Mutations in a nanobody directed at a bacterial thioesterase

The target was a bacterial 4-hydroxybenzoyl-CoA thioesterase.

Target sequence: MKIVHHANYVRYLELARVAWMDEHDRPYRAYVAEGLHFATIRVEVDYRRSAAFDDVLEIATWMEWVRGASLRMSYAIHREGEVLAVAATEHAMVDESGRPRRIPKDRRDALATRALSRRQGA

Starting nanobody, numbered sequentially along the chain: QVQLQESGGGLVQPGGSLRLSCAASGDVSSILVMGWYRQSPGKQRELVATIFEGGVTSHVYSVKGRFTISRENAKNAWYLQMNSLKPEDTGVYYCHALLRRGGDSWGQGTQVTVSS

The predicted pose of the binder on its target:
């Protein structure tokens, strides 16, 4: 995912996650049709270097882990490989009333094959 | 607490190939990003290629199509395959690890000389 530089990277992390899920999972609206949401429960950003305001930046995005009811995404904001910031987000599955729910098993199993813990250590 | 050691540098003719290796020891699981940098005589150290923990790679324009960064998880090793080498690729090549919790680690460098 490419972006023009902005001071607040957090907004772009959400866009990167949705794009990653569209490519590697399913459209977010499919979860909504089942009465499910991914609620963001943690955001971590570590700013390493500054960037110029007119820079075009890329966000490398990958899944670190997926569990029964939650998952963690990792991000690197970079300019042609030069890391400007690293980030992570965690999300819990909830229903429309905000009560915790399990990620559907077929989706959880599919996501696990793409997560770092499965790809690196299995 | 990650230690990096480069190898594979040397003297090569223009058009030739080399494969640089970066072996990591210590807390290897803490490595978020590995990069290869080079420092040409009289110039600042510059990024050449990057591989992120998730497997995505990036190469600077001047080496795209000629250099490829890769990883071999079983050996805790990263590589830079350098093909179609040019005299301007001459320099000291360093591997660099950016760590998940902050901080970084550098290797000692390996000399690459491309001589006509």
């Amino acid at each position: 995912m490419k972006i023009v530089h902005h001071a607040n990277y957090v907004r772009y992390l959400e866009l990167a996650r949705v794009a990653w899920m569209d490519e590697h999972d399913r459209p977010y609206r499919a979860y909504v049709a089942e009465g499910l949401h991914f609620a963001t429960i943690r955001v971590e950003v570590d700013y390493r270097r500054s960037a110029a305001f007119d820079d075009v930046l890329e966000i490398a995005t990958w899944m670190e882990w997926v569990r029964g009811a939650s998952l963690r995404m990792s991000y690197a904001i970079h300019r042609e490989g030069e890391v400007l910031a690293v980030a992570a987000t965690e999300h819990a599955m909830v229903d429309e009333s905000g009560r915790p729910r399990r990620i559907p098993k077929d989706r959880r199993d599919a996501l696990a094959t793409r997560a770092l813990s499965r790809r690196q250590g299995a | 607490q990650v230690q990096l050691q480069e190898s594979g540098g040397g003297l090569v003719q223009p058009g030739g190939s080399l494969r640089l290796s970066c072996a990591a020891s210590g807390d290897v699981s803490s490595i978020l990003v590995m990069g290869w940098y080079r420092q040409s005589p009289g110039k600042q150290r510059e990024l050449v290629a990057t591989i992120f923990e998730g497997g995505v790679t990036s190469h600077v324009y001047s080496v795209k199509g000629r250099f490829t960064i890769s990883r071999e998880n079983a050996k805790n090793a990263w590589y830079l395959q350098m093909n179609s080498l040019k005299p301007e690729d001459t320099g000291v090549y360093y591997c660099h690890a950016l760590l998940r919790r902050g901080g970084d680690s550098w290797g000692q460098g390996t000399q690459v000389t491309v001589s006509s």

None of these nanobodies was made or assayed, and every structure and outcome is a computed prediction.

Mutant 1. T50W+R100L was predicted to be deleterious relative to the starting design, which remained the parent. Binder Thr50, in CDR2, had rested against target Gly81 and hydrogen-bonded to its backbone, while Arg100 in CDR3 only grazed target Arg48 and Glu64. The mutant could not be placed reliably. Tryptophan may have been too large for so close an approach, but neither mutation was tried alone.

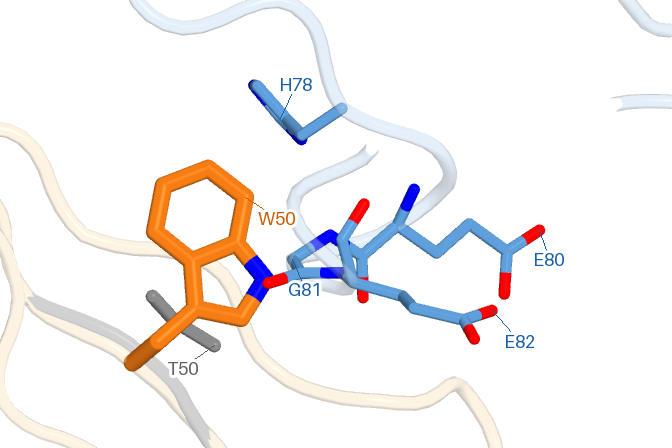
T50W laid onto the parent's pose, with the old side chain gray, the new one orange and target His78, Glu80, Gly81 and Glu82 blue. Each close-up shows one of several predicted models, with close polar atoms joined by dashes; the text goes by what most predictions agree on, which may be fewer bonds.

Mutant 2. L32V improved the modelled interface and was carried forward. The CDR1 leucine had lain against target Trp62 and Val86, whereas valine only brushed Val86. Reduced contact does not explain a gain, although a shorter hydrophobic side chain may have been easier to accommodate.

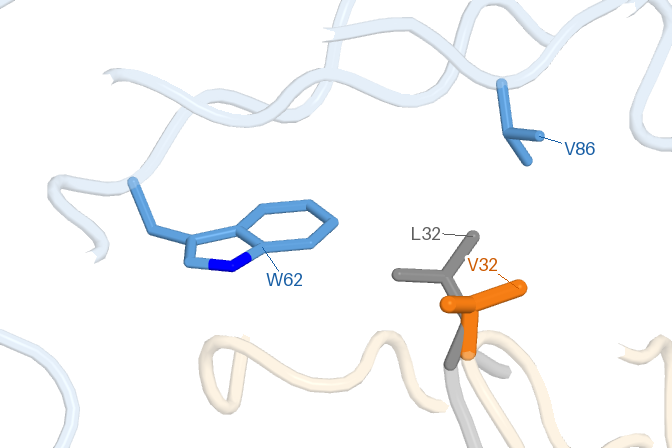
L32V beside target Trp62 and Val86.

Mutant 3. L98D was expected to hurt severely and was discarded. Leu98 in CDR3 had made a nonpolar contact with target Val83, and with aspartate no dependable binding mode emerged. Stripping water from a carboxylate beside a valine probably cost more than the nearby target Arg48 could repay.

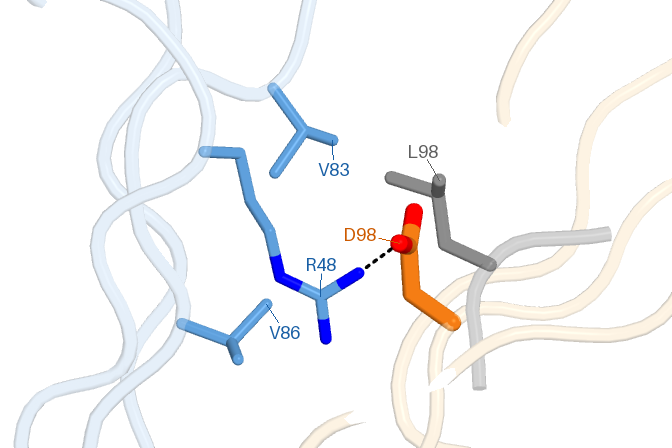
L98D with target Arg48, Val83 and Val86.

Mutant 4. With E53D+G54V the modelled interface deteriorated sharply, and the parent was kept. In CDR2, Glu53 had leaned on target Trp62 and Leu116, which binder Gly54 touched only lightly. The mutant's placement was uncertain. Aspartate holds its charge on a shorter stem, and valine restricts a backbone that glycine leaves flexible, so either could have been responsible.

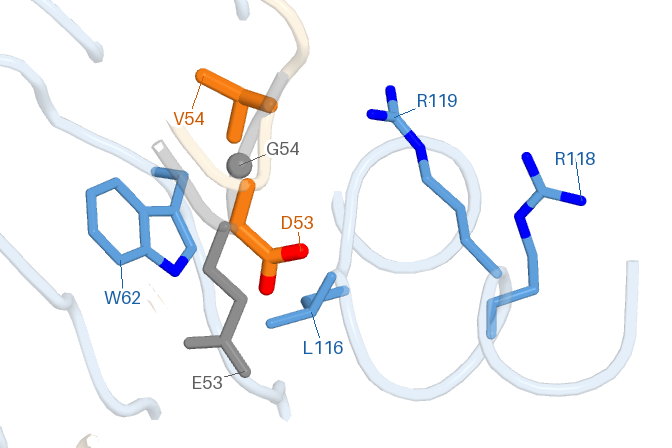
E53D+G54V near target Trp62, Leu116, Arg118 and Arg119.

Mutant 5. S58N was predicted to be deleterious and was not retained. Ser58 in CDR2 had skimmed target His78, Glu80 and Gly81. Asparagine settled against the last two and hydrogen-bonded to the Glu80 backbone. These apparently favorable contacts do not account for the result.

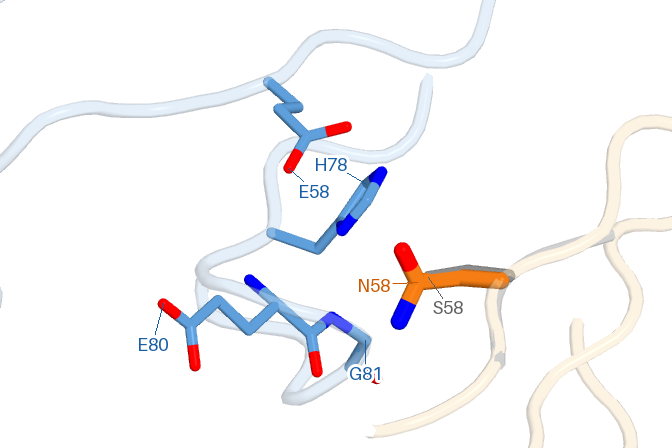
S58N with target Glu58, His78, Glu80 and Gly81.

Mutant 6. S58L+L98Y was expected to hurt badly, leaving the parent unchanged. Binder Ser58 had made only glancing contacts around target Glu80, while binder Leu98 had covered target Val83. No reliable complex was obtained. A tyrosine ring may have fitted poorly in place of that leucine, though the mutation at 58 could also have contributed.

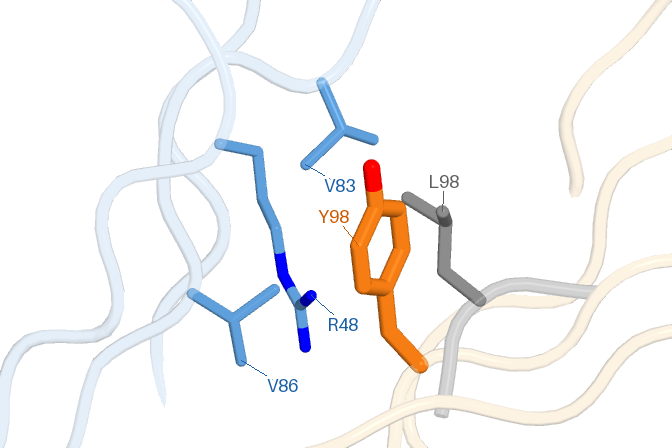
L98Y beside target Arg48, Val83 and Val86.

Mutant 7. L98F+R100K was predicted to be strongly deleterious and was dropped. In the parent, Leu98 met target Val83 and Arg100 had no lasting partner; the mutant found no convincing orientation. Together with mutant 6, this suggested that binder position 98 disfavored aromatic rings, although each ring had come with a second mutation.

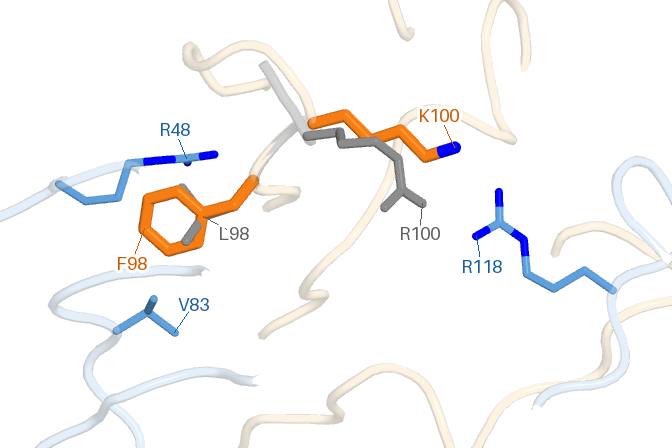
L98F+R100K laid onto the parent's pose, with target Arg48, Val83 and Arg118.

Mutant 8. F52Y+G102A made the modelled interface deteriorate greatly, and neither mutation was kept. Phe52 in CDR2 had nestled among target Ala60, Trp62, Ala76 and His78, while Gly102 in CDR3 just reached target Asp46 and Arg48. The mutant could not be positioned with confidence. A hydroxyl may have been unwelcome in the largely nonpolar patch, or alanine may have altered the CDR3 turn.

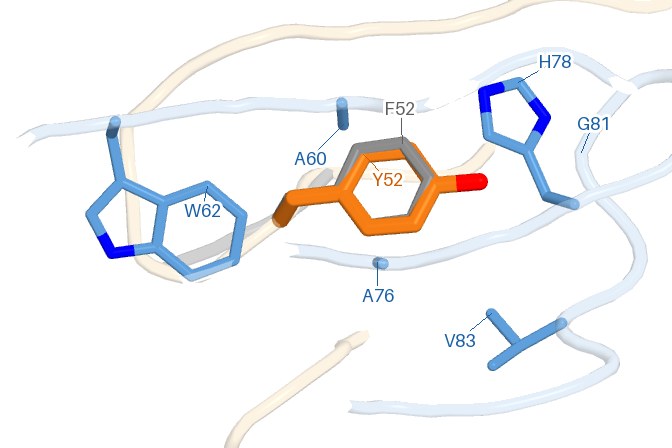
F52Y laid onto the parent's pose, among target Ala60, Trp62, Ala76 and His78.

Mutant 9. E53G+S58Y was predicted to be beneficial and became the parent. Glycine gave up the glutamate's packing against target Trp62 and Leu116, keeping a faint contact with Trp62. Tyrosine lay against target Glu80 and Gly81, which serine had scarcely reached. Elsewhere, binder Arg100 came near the similarly charged target Arg72. The gain could have come from removing an acid beside hydrophobic residues, from covering the target loop more fully, or from both.

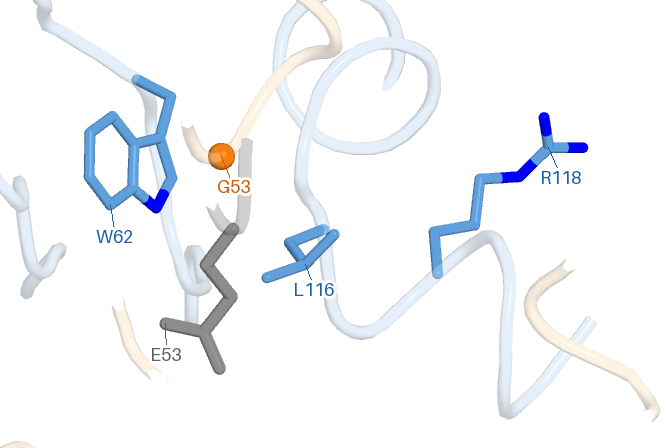
E53G near target Trp62, Leu116 and Arg118.

Mutant 10. F52P+L98P was expected to hurt and was set aside. Binder Pro52 kept target Ala60 and Trp62 but lost Ala76 and His78, and binder Pro98 touched target Arg48 instead of Val83. The hydrogen bond from binder Thr50 to target Gly81 disappeared. Binder Tyr58 and Arg100 gained hydrogen bonds to the target's Glu80 backbone and Ser74, respectively, and framework Asn73 met target Gln120. These additions apparently could not offset the lost contacts or the backbone constraints of proline.

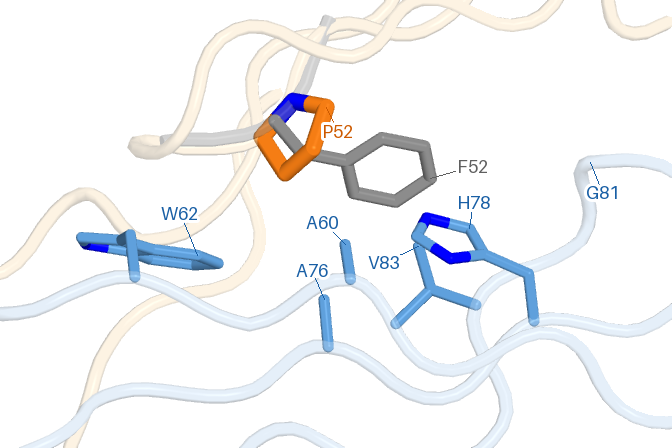
F52P among target Ala60, Trp62, Ala76 and His78.

Mutant 11. Y58N was predicted to be neutral, so tyrosine stayed. Both side chains rested on target Glu80 and Gly81, suggesting that this contact did not need a ring. This mutant differed from the less favorable mutant 5 only by E53G, which pointed to that mutation as the main source of the gain in mutant 9.

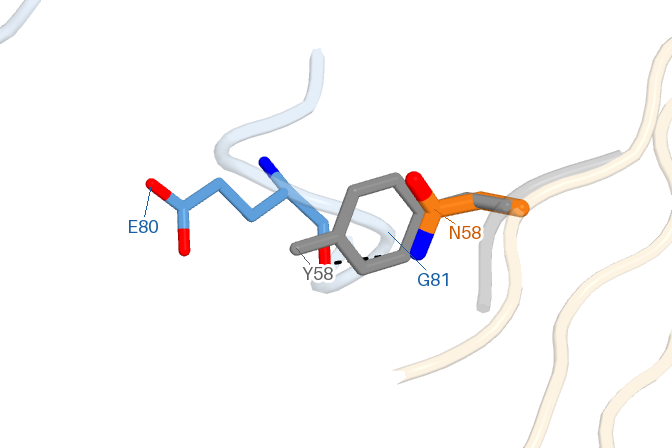
Y58N beside target Glu80 and Gly81.

Mutant 12. S30R+L98N was expected to help, and both mutations passed into the parent. CDR1 position 30 had no persistent target contact before or after. Binder Asn98 preserved the leucine's contact with target Val83 and added a hydrogen bond to target Arg48. Further along CDR3, Arg100 hydrogen-bonded to target Ser74, and the Arg101 backbone to target Asp46. A compact, neutral amide plausibly suited this border between nonpolar and charged surface, although its effect was not separated from that of S30R.

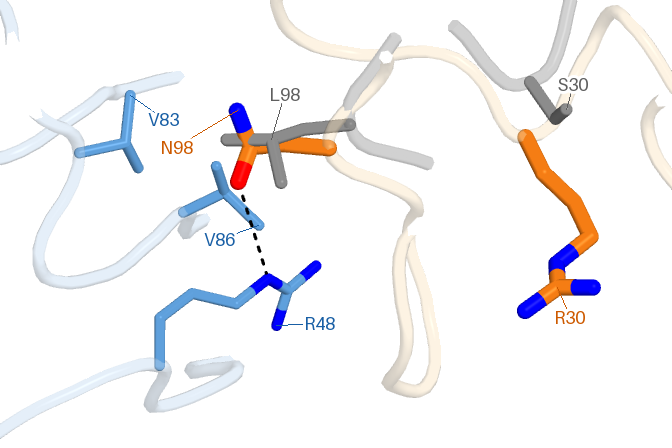
S30R+L98N with target Arg48, Val83 and Val86.

Mutant 13. Under V32W+G103S the modelled interface deteriorated markedly, and the parent stood. Binder Val32 by now sat against target Trp62 and Val86. Tryptophan kept these, extended to target Ser74, Ala87 and Ala88, and hydrogen-bonded to the backbone of target Tyr75. CDR3, however, lost the backbone hydrogen bonds from positions 103 and 102 to target Arg48 and Asp46, along with the bond from Arg100 to target Ser74. Either the bulky indole or the loss of a flexible glycine may have dislodged that loop.

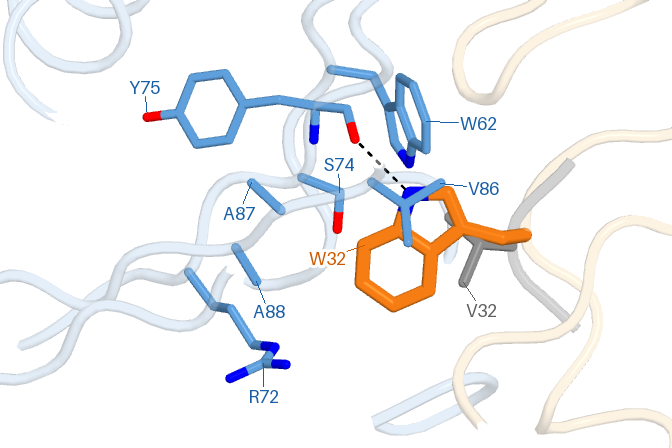
V32W among target Trp62, Ser74, Tyr75, Val86, Ala87 and Ala88.

Mutant 14. I51L+F52I was predicted to be highly deleterious and was rejected. CDR2 position 51 made no stable target contact with either side chain. Binder Ile52 reached target Ala60, Trp62, Ala76 and His78, as phenylalanine had, but binder Thr50 no longer packed against target Gly81, hinting at a shift in CDR2.

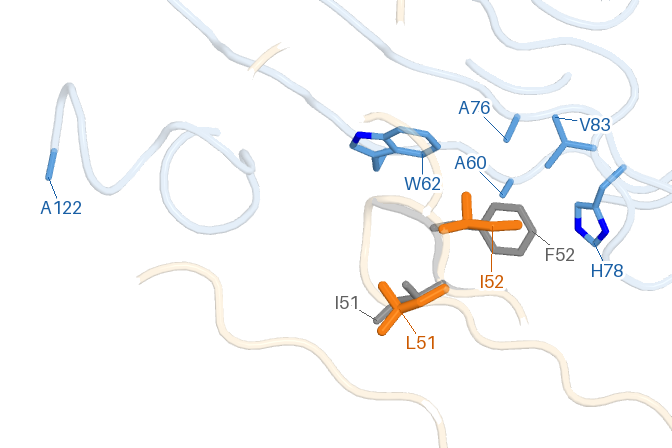
I51L+F52I with target Ala60, Trp62, Ala76 and His78.

Mutant 15. F52I alone was also expected to hurt severely and was not adopted, showing that a large loss did not require I51L. Target Ala60, Trp62, Ala76 and His78 all remained in contact, so the identity of the partners offered no explanation. A branched aliphatic group presumably could not reproduce the fit of a flat ring against tryptophan and histidine.

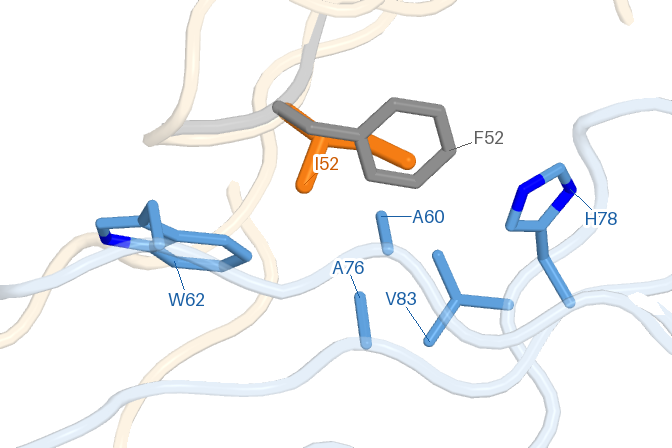
F52I among target Ala60, Trp62, Ala76, His78 and Val83.

Mutant 16. F52T+N98L caused a steep deterioration of the modelled interface and was discarded. Of the phenylalanine's target partners, binder Thr52 kept only Trp62. Binder Leu98 touched target Arg48 and Val83 without the asparagine's hydrogen bond, and binder Thr50 lost both its packing and its bond to target Gly81. New contacts from binder Val56 to target Ala60 and from binder Tyr58 to the target Glu80 backbone did not compensate. Threonine probably left the nonpolar patch underfilled, though the reversion at 98 may have shared the blame.

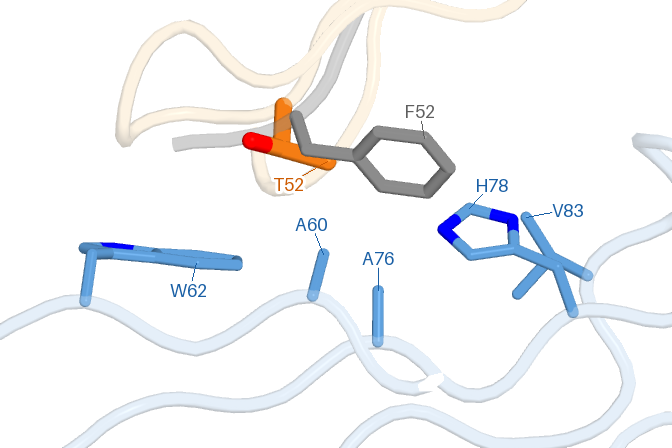
F52T with target Ala60, Trp62, Ala76, His78 and Val83.

The best design was mutant 12, which carried S30R+L32V+E53G+S58Y+L98N. It was predicted to be far better than the starting nanobody, and its interface was modelled with moderate confidence.

Final sequence: QVQLQESGGGLVQPGGSLRLSCAASGDVSRIVVMGWYRQSPGKQRELVATIFGGGVTYHVYSVKGRFTISRENAKNAWYLQMNSLKPEDTGVYYCHANLRRGGDSWGQGTQVTVSS

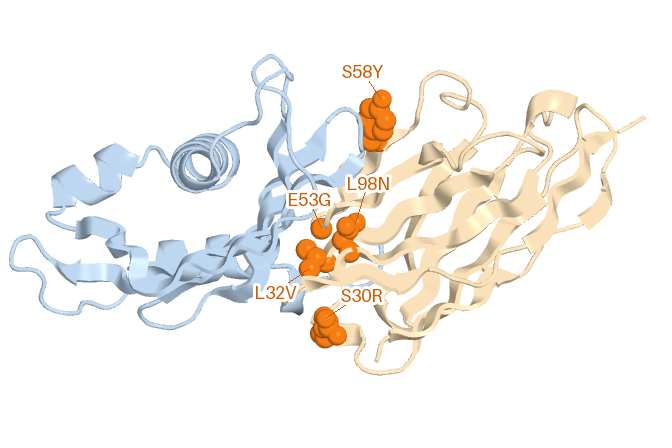
The whole final complex, with the target pale blue, the binder pale orange and the side chains that differ from the start as orange spheres.

Against this target, the predictions favored phenylalanine at binder position 52, seated among target Ala60, Trp62, Ala76 and His78; every mutant that replaced it fared worse. Around it, binder Thr50 hydrogen-bonded to the backbone of target Gly81, framework Leu47 covered target Gly81 and Glu82, and binder Val33 met target Val83. The models preferred a small valine at binder position 32 and glycine over glutamate at 53, while tyrosine and asparagine served about equally at 58.

In CDR3, the favored design had a neutral asparagine at 98, spanning target Val83 and Arg48. Binder Arg100 formed a salt bridge with target Glu64 and a hydrogen bond to target Ser74 despite the nearby target Arg72, and the backbone of binder residues 101 to 103 bonded to target Asp46 and Arg48. The predictions argued directly against aspartate at binder position 98 and isoleucine at 52. Less certainly, because the mutations came in pairs, they also disfavored aromatic bulk at 32, 50 or 98 and replacement of the glycines at 54, 102 and 103.